Minibinder design against dihydroneopterin aldolase

Target, dihydroneopterin aldolase from Betaproteobacteria: MTALLDPRLSDCRRIFLQEFSLEASIGFHDFEKEARQRILVSVELFVPKQVSSSTRDDVQDVVDYDFIRMGVHKLTHSRHYNLQETLIDDIVRLCFEPQGVRAVRVTTQKPDVYPDCQTVGIEVFEWRPS

Starting minibinder, 74 residues: RSLRELLRELDELLAQMDPEIQRRFIRKIRRRIREKKRANGGKPLSEEELAAIMAFFVGYMKYWLKQEARLERQ

Predicted starting complex, target first:
Amino acid sequence: MTALLDPRLSDCRRIFLQEFSLEASIGFHDFEKEARQRILVSVELFVPKQVSSSTRDDVQDVVDYDFIRMGVHKLTHSRHYNLQETLIDDIVRLCFEPQGVRAVRVTTQKPDVYPDCQTVGIEVFEWRPS
Amino acid sequence: RSLRELLRELDELLAQMDPEIQRRFIRKIRRRIREKKRANGGKPLSEEELAAIMAFFVGYMKYWLKQEARLERQ
């Protein structure tokens, strides 16, 4: 949310998936290797308005939410991830596959662990690599 | 493991916990069931779906109790 106040992003639209829920094989503890758990994935893409807008109203000119959803689903079902950090790095790489994405913020959460927390997780913000 | 066996293990693990921790685990389990029902279009969960959820929580709760015992020895 506050990222649109950054001058380097002030000409961008924020395109997002909030708390996309899926079951994943993730974590290095034995119980995490033996059973899938619910995780939440949030993705924010920052795309310059001239790239994300279509004066022709053409679907090819906009970022495809389903590309991200399907890619995250594929990542989490392709292997076991020992660390959320490894998964989040792979999601960041996925988010930069479409042209025009200038920056991303990605959050992953494990809502079912730690009875004294609503959720736990990690978050990164990344600029498109040079 | 059958759902019946998993529910028995769950009850035994909860009984080893302080009441506040019991309530917090029960809240998380209920939330997970509710969210799975929503993902399924509001339909009741099958025994297989419930067993999968219970297997994760039984595993985590065993881990939680081991961590609690380990910290008490420190």

The site combines target strand residues Ser21 to Glu23, Gln37, Arg38 and Lys110, helical residues Phe31, Glu32 and Glu34, and loop residues His29, Ala35, Arg36 and Pro111 to Gln118. The binder faces it with helices 2 and 3. All structures and binding outcomes here are computed, not measured. Each step is compared with the parent sequence, the best design so far. Residues belong to the binder unless marked as the target's.

Under p.Lys28Pro, the interface is predicted to become far weaker. Lys28, in helix 2, hydrogen-bonds to the backbone of target Pro111, Val113, Tyr114 and Cys117, whereas the variant has no reliable docked position. Proline cannot donate those bonds and tends to distort helices, and either could explain the loss. The substitution is dropped.

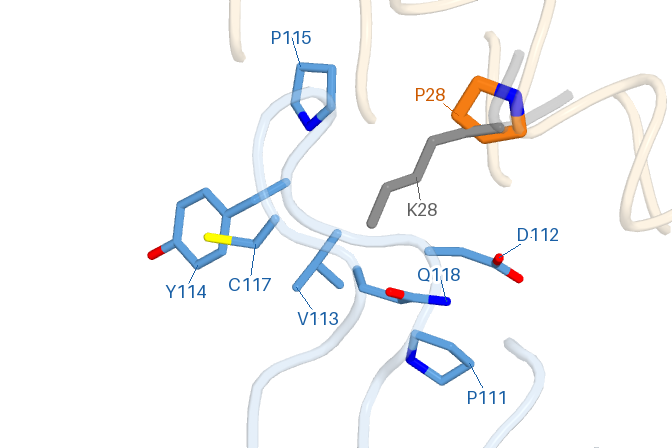
p.Lys28Pro beside target Pro111 to Pro115, Cys117 and Gln118, with the old side chain gray, the new one orange and target residues blue. Throughout, dashed lines are the polar contacts of just the one model drawn; the discussion ignores those that don't recur across predictions.

The combination p.Phe25His/p.Phe57Ile/p.Trp64Asp yields a binder expected to grip far less firmly, and is discarded. In the parent, Phe25 (helix 2) and Trp64 (helix 3) rest against target Pro115, and Phe57 (helix 3) against target Asp112. The variant cannot be placed with confidence. Aromatic rings stack well on proline, so lost packing is plausible, but no single substitution can be blamed.

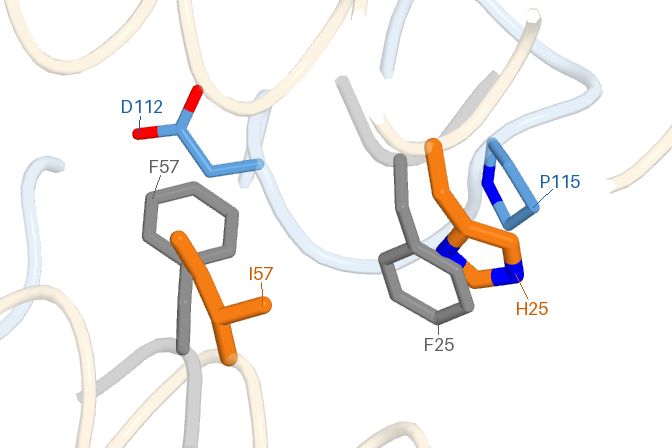
p.Phe25His and p.Phe57Ile with target Asp112 and Pro115.

For p.Ala39Leu versus the parent sequence, predicted binding is about the same. Ala39, in helix 2, has no consistent contact, and leucine only grazes target Ser21, apparently too little to matter. Elsewhere Arg31 gains a salt bridge to target Asp112 while Tyr60 leaves target Pro115. The parent stays.

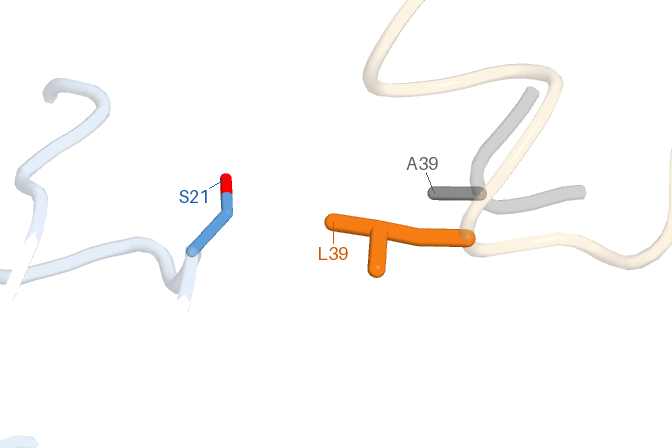
p.Ala39Leu with target Ser21.

With p.Phe25Gln, modelled binding holds steady. Glutamine lies against target Pro115 as phenylalanine does, suggesting that this contact needs no aromatic ring. Met17 also reaches that proline, while Lys28 loses its bond to target Val113. The substitution is not adopted at this step.

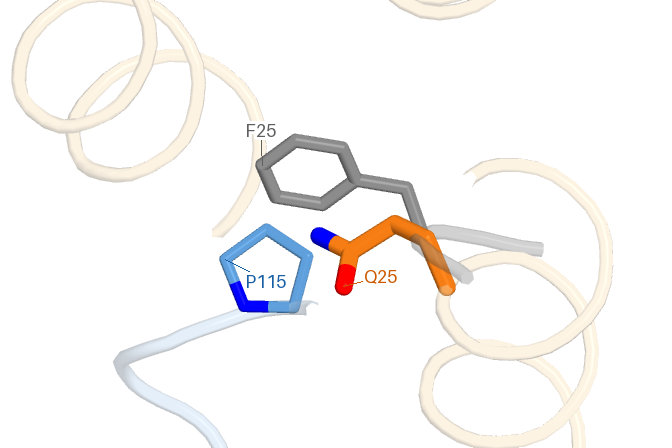
p.Phe25Gln with target Pro115.

Under p.Ala55Leu, the predicted interface becomes stronger. Alanine at this helix 3 position makes no lasting contact, but leucine reaches target Ala35. Covering that small nonpolar side chain probably adds hydrophobic packing without disturbing other contacts. This variant becomes the parent sequence.

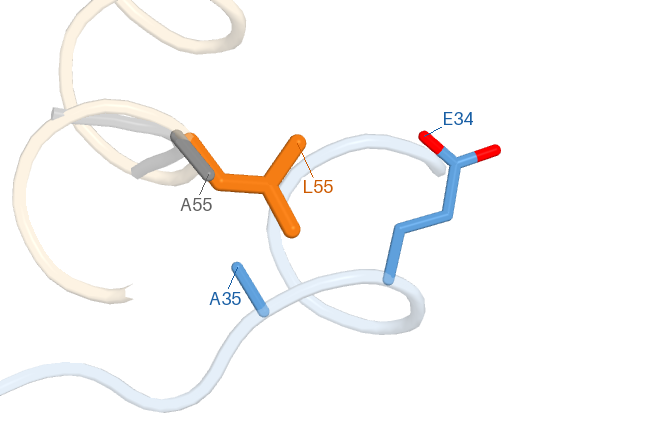
p.Ala55Leu with target Glu34 and Ala35.

The combination p.Ile21Trp/p.Lys36Tyr/p.Gly59His yields a binder predicted to grip less firmly, and is set aside. In helix 2, Trp21 covers target Pro115 and Asp116, where isoleucine only skims the proline. In helix 3, Gly59 hardly meets target Phe31, whereas histidine packs there and hydrogen-bonds to target Glu34. However, Tyr36 gives up the lysine's salt bridge to target Glu23, and Lys28 loses its bond to target Tyr114. These polar losses may outweigh the added packing.

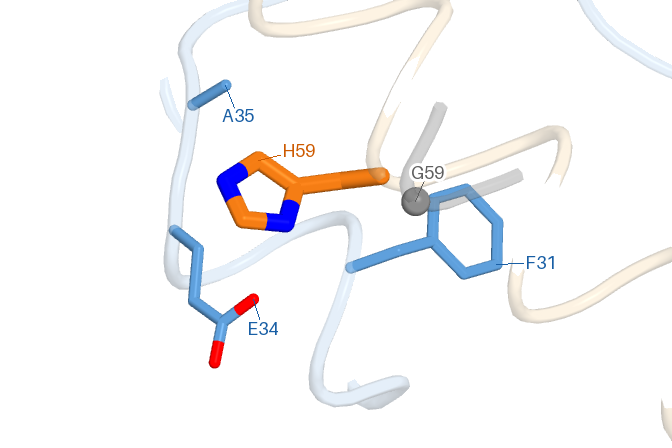
p.Gly59His with target Phe31, Glu34 and Ala35.

Set against the parent sequence, p.Arg24Tyr/p.Arg31Phe/p.Gly59Pro is predicted to bind far more weakly. No trustworthy binding arrangement emerges. In the parent's helix 2, Arg24 lies on target Pro115 and Asp116, and Arg31 bonds to the backbone of target Pro111. Proline within helix 3 is a reasonable suspect, though its effect is not isolated. None is kept.

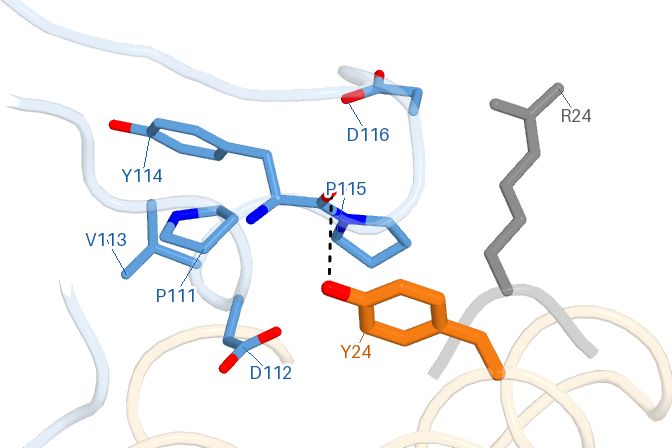
p.Arg24Tyr with target Pro111 to Asp116.

With p.Lys28Arg/p.Phe56Tyr/p.Phe57Tyr, predicted binding weakens sharply, and the parent stays. Although each substitution looks conservative, the variant has no dependable pose. Arginine's broad tip may not fit the backbone oxygens around the lysine. The added hydroxyls could also crowd the places where Phe56 meets target Phe31, Ala35, Gln37 and Val113, and Phe57 meets target Asp112.

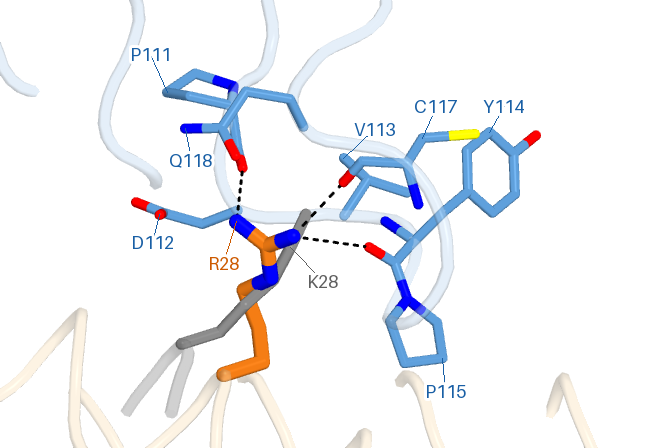
p.Lys28Arg with target Pro111 to Pro115, Cys117 and Gln118.

Under p.Arg31Asn/p.Leu55Phe/p.Phe57Gln, the interface is expected to become much weaker, so the set is rejected. Asn31 loses the arginine's bond to target Pro111. Phe55 extends beyond target Ala35 to target Phe31 and Glu34, and Gln57 replaces ring packing on target Asp112 with a bond to its backbone. Phe56 slips off target Ala35. These mixed changes do not readily explain so large a drop.

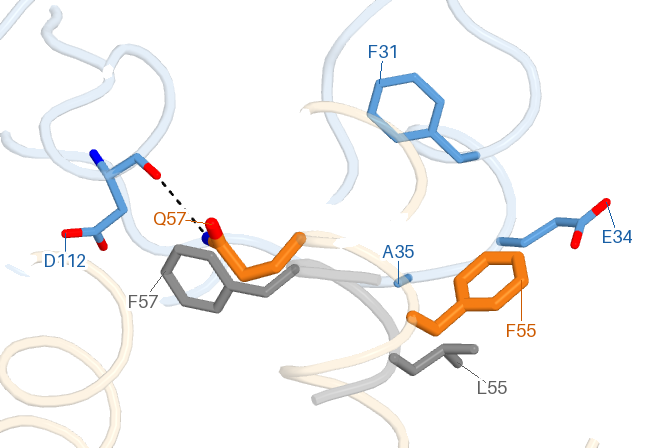
p.Leu55Phe and p.Phe57Gln with target Phe31, Glu34, Ala35 and Asp112.

The combination p.Phe25Met/p.Lys28Leu/p.Arg31Met yields a binder with a far looser predicted grip, and is discarded. Its position on the target is uncertain. Methionine might still cover target Pro115 from position 25, but neither Leu28 nor Met31 can offer side-chain hydrogen bonds to the backbone around target Pro111. Losing Lys28 is the likeliest cause, in line with the other substitutions there.

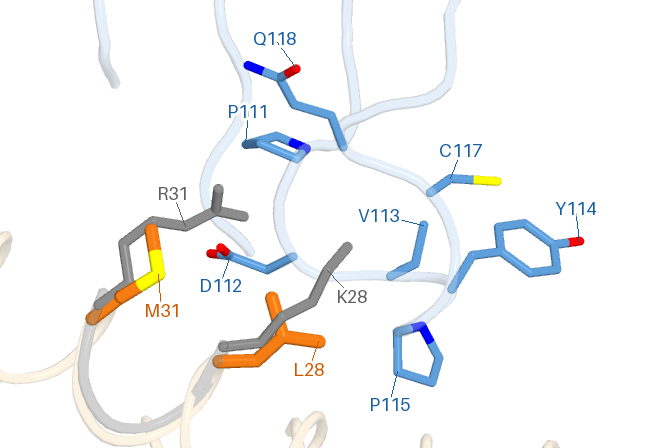
p.Lys28Leu and p.Arg31Met with target Pro111 to Pro115, Cys117 and Gln118.

Compared with the parent sequence, p.Glu35Phe/p.Ala39Leu/p.Tyr63Arg is predicted to bind more tightly. In helix 2, Phe35 trades a hydrogen bond to target Ser21 and a salt bridge to target Arg38 for packing across both and target Leu22. Leu39 now reaches target Glu23. In helix 3, Arg63 keeps the tyrosine's contacts with target His29 and Phe31 and adds a hydrogen bond to the histidine. Broader coverage of the strands and the new bond may each help, but their shares are unknown. All three are carried forward.

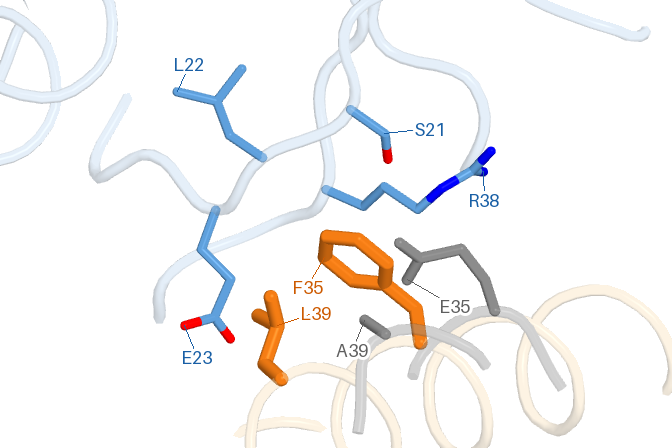
p.Glu35Phe and p.Ala39Leu with target Ser21, Leu22, Glu23 and Arg38.

With p.Arg31Asp, computed binding is essentially unchanged. Arginine bonds to target Pro111 and pairs with target Asp112, but also sits near the positive target Arg38. Aspartate makes no regular contact, so relief from repulsion may offset the lost bonds. The parent is retained.

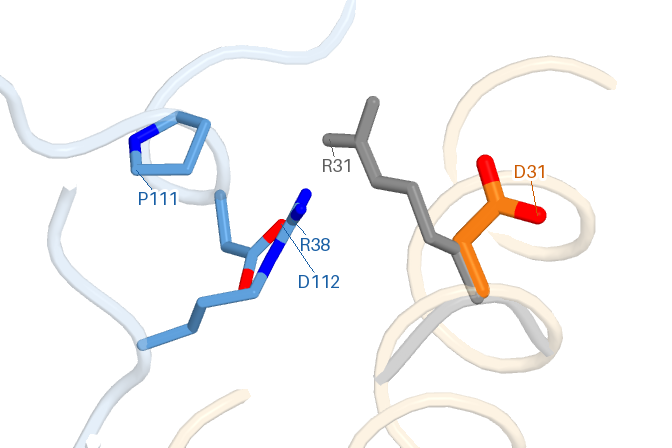
p.Arg31Asp with target Arg38, Pro111 and Asp112.

Under p.Arg24Lys, the modelled interface becomes neither stronger nor weaker. Both long, positive side chains lean on target Pro115, so arginine's particular tip seems unnecessary here. Arg24 stays.

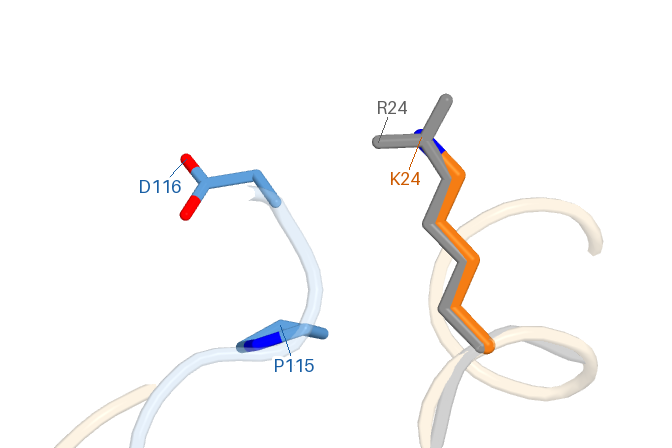
p.Arg24Lys with target Pro115 and Asp116.

The combination p.Arg31Leu/p.Gly59Val/p.Arg63Thr yields a binder expected to hold on much less firmly, and is dropped. No convincing complex is predicted. Since position 31 tolerates losing its contacts, suspicion falls more on helix 3. Threonine is probably too short to replace Arg63 at target His29, and branched valine may fit poorly where glycine skirts target Phe31.

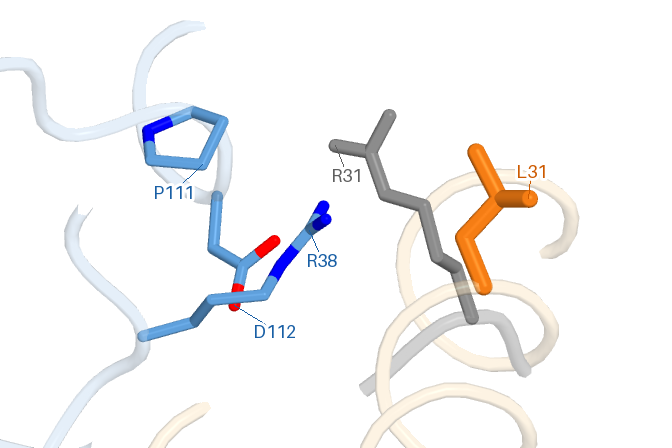
p.Arg31Leu with target Arg38, Pro111 and Asp112.

Measured against the parent sequence in the models, p.Phe25Gln/p.Arg31Asp/p.Phe56Ile has tighter predicted binding. Gln25 stays on target Pro115, and Asp31 again gives up the arginine's contacts. Phe56 in this parent touches target Gln37 and Asp112, whereas isoleucine nestles against target Phe31, Ala35 and Gln37. Met17, Ile21 and Arg24 also gain contacts at target Pro115 or Asp116. The first two substitutions made little difference singly, which points toward a better nonpolar fit by Ile56, but it is never tested alone. This becomes the parent sequence.

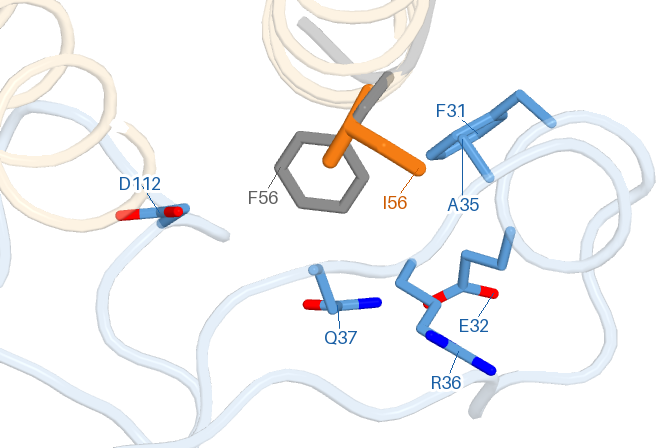
p.Phe56Ile with target Phe31, Glu32, Ala35, Arg36, Gln37 and Asp112.

With p.Arg24Lys on this new parent, predicted binding stays level. Arginine now rests on target Asp116, while lysine only brushes target Pro115. The contact seems to contribute little, and Arg24 is retained.

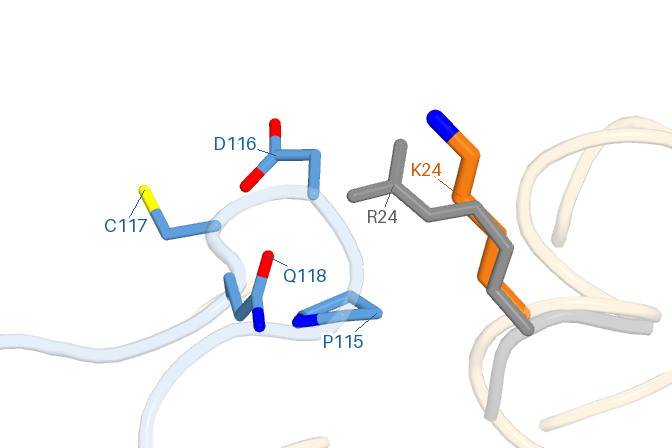
p.Arg24Lys with target Pro115 to Gln118.

Under p.Lys28Asp/p.Lys36Gln/p.Tyr60Gly, the interface is predicted to become far weaker, and the parent stands. The variant finds no credible placement. Aspartate would likely repel the backbone oxygens that Lys28 binds, and glutamine cannot form the salt bridge to target Glu23. Glycine removes the helix 3 tyrosine that packs on target Phe31, Asp112 and Val113 and hydrogen-bonds to target Glu32 and Gln37. Any of these could contribute.

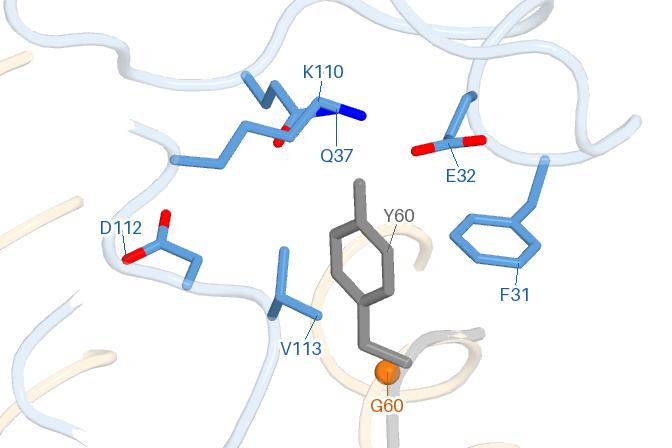
p.Tyr60Gly, with the variant laid onto the parent's pose, beside target Phe31, Glu32, Gln37, Lys110, Asp112 and Val113.

The combination p.Leu39Ile/p.Phe57Trp/p.Trp64Ile yields a binder predicted to grip far less firmly, and is not kept. Ile39 and Trp57 preserve their contacts with target Glu23 and Asp112, respectively. Ile64 still meets target Tyr114 and Pro115 but loses the tryptophan's packing and hydrogen bond at target Asp116. Met17 and Ile21 also lose contacts with this loop. Poorer coverage there may account for the drop, although strain from the bulkier Trp57 is also possible.

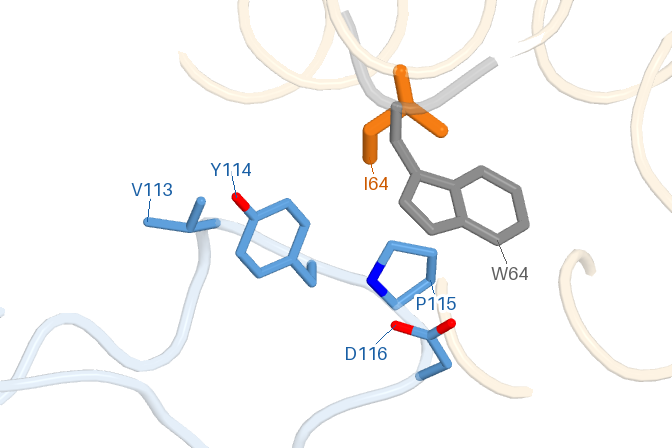
p.Trp64Ile with target Val113 to Asp116.

The best design carries p.Phe25Gln/p.Arg31Asp/p.Glu35Phe/p.Ala39Leu/p.Ala55Leu/p.Phe56Ile/p.Tyr63Arg. It has a confidently modelled interface and is predicted to bind far better than the start.

Final sequence: RSLRELLRELDELLAQMDPEIQRRQIRKIRDRIRFKKRLNGGKPLSEEELAAIMLIFVGYMKRWLKQEARLERQ

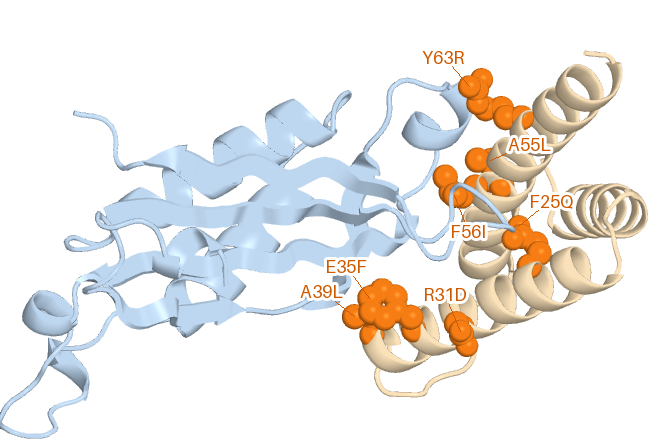
The whole final complex, with the target pale blue, the binder pale orange and side chains that differ from the start as orange spheres.

The predictions favor a binder anchored in the target's Pro111 to Gln118 loop, with lysine at position 28 donating hydrogen bonds to its backbone. Tryptophan at 64 covers target Pro115 and bonds to target Asp116, phenylalanine at 57 rests on target Asp112, and tyrosine at 60 bridges that loop and target Phe31, Glu32 and Gln37.

Around target Phe31 and Ala35, the models favor aliphatic side chains at 55 and 56, with arginine at 63 reaching target His29. Along the strands, they favor an aromatic ring at 35, leucine at 39 and a positive charge at 36 for target Glu23. Leu55 is the only predicted gain shown by a single substitution. Positions 24, 25 and 31 appear more forgiving, accepting lysine, glutamine and aspartate respectively.

The predictions argue against proline within the contacting helices and against replacing Lys28, Lys36, Phe57, Gly59, Tyr60 or Trp64, though apart from Lys28 that evidence comes entirely from combined substitutions. Extra contacts do not by themselves ensure better predicted binding, especially when existing ones are given up.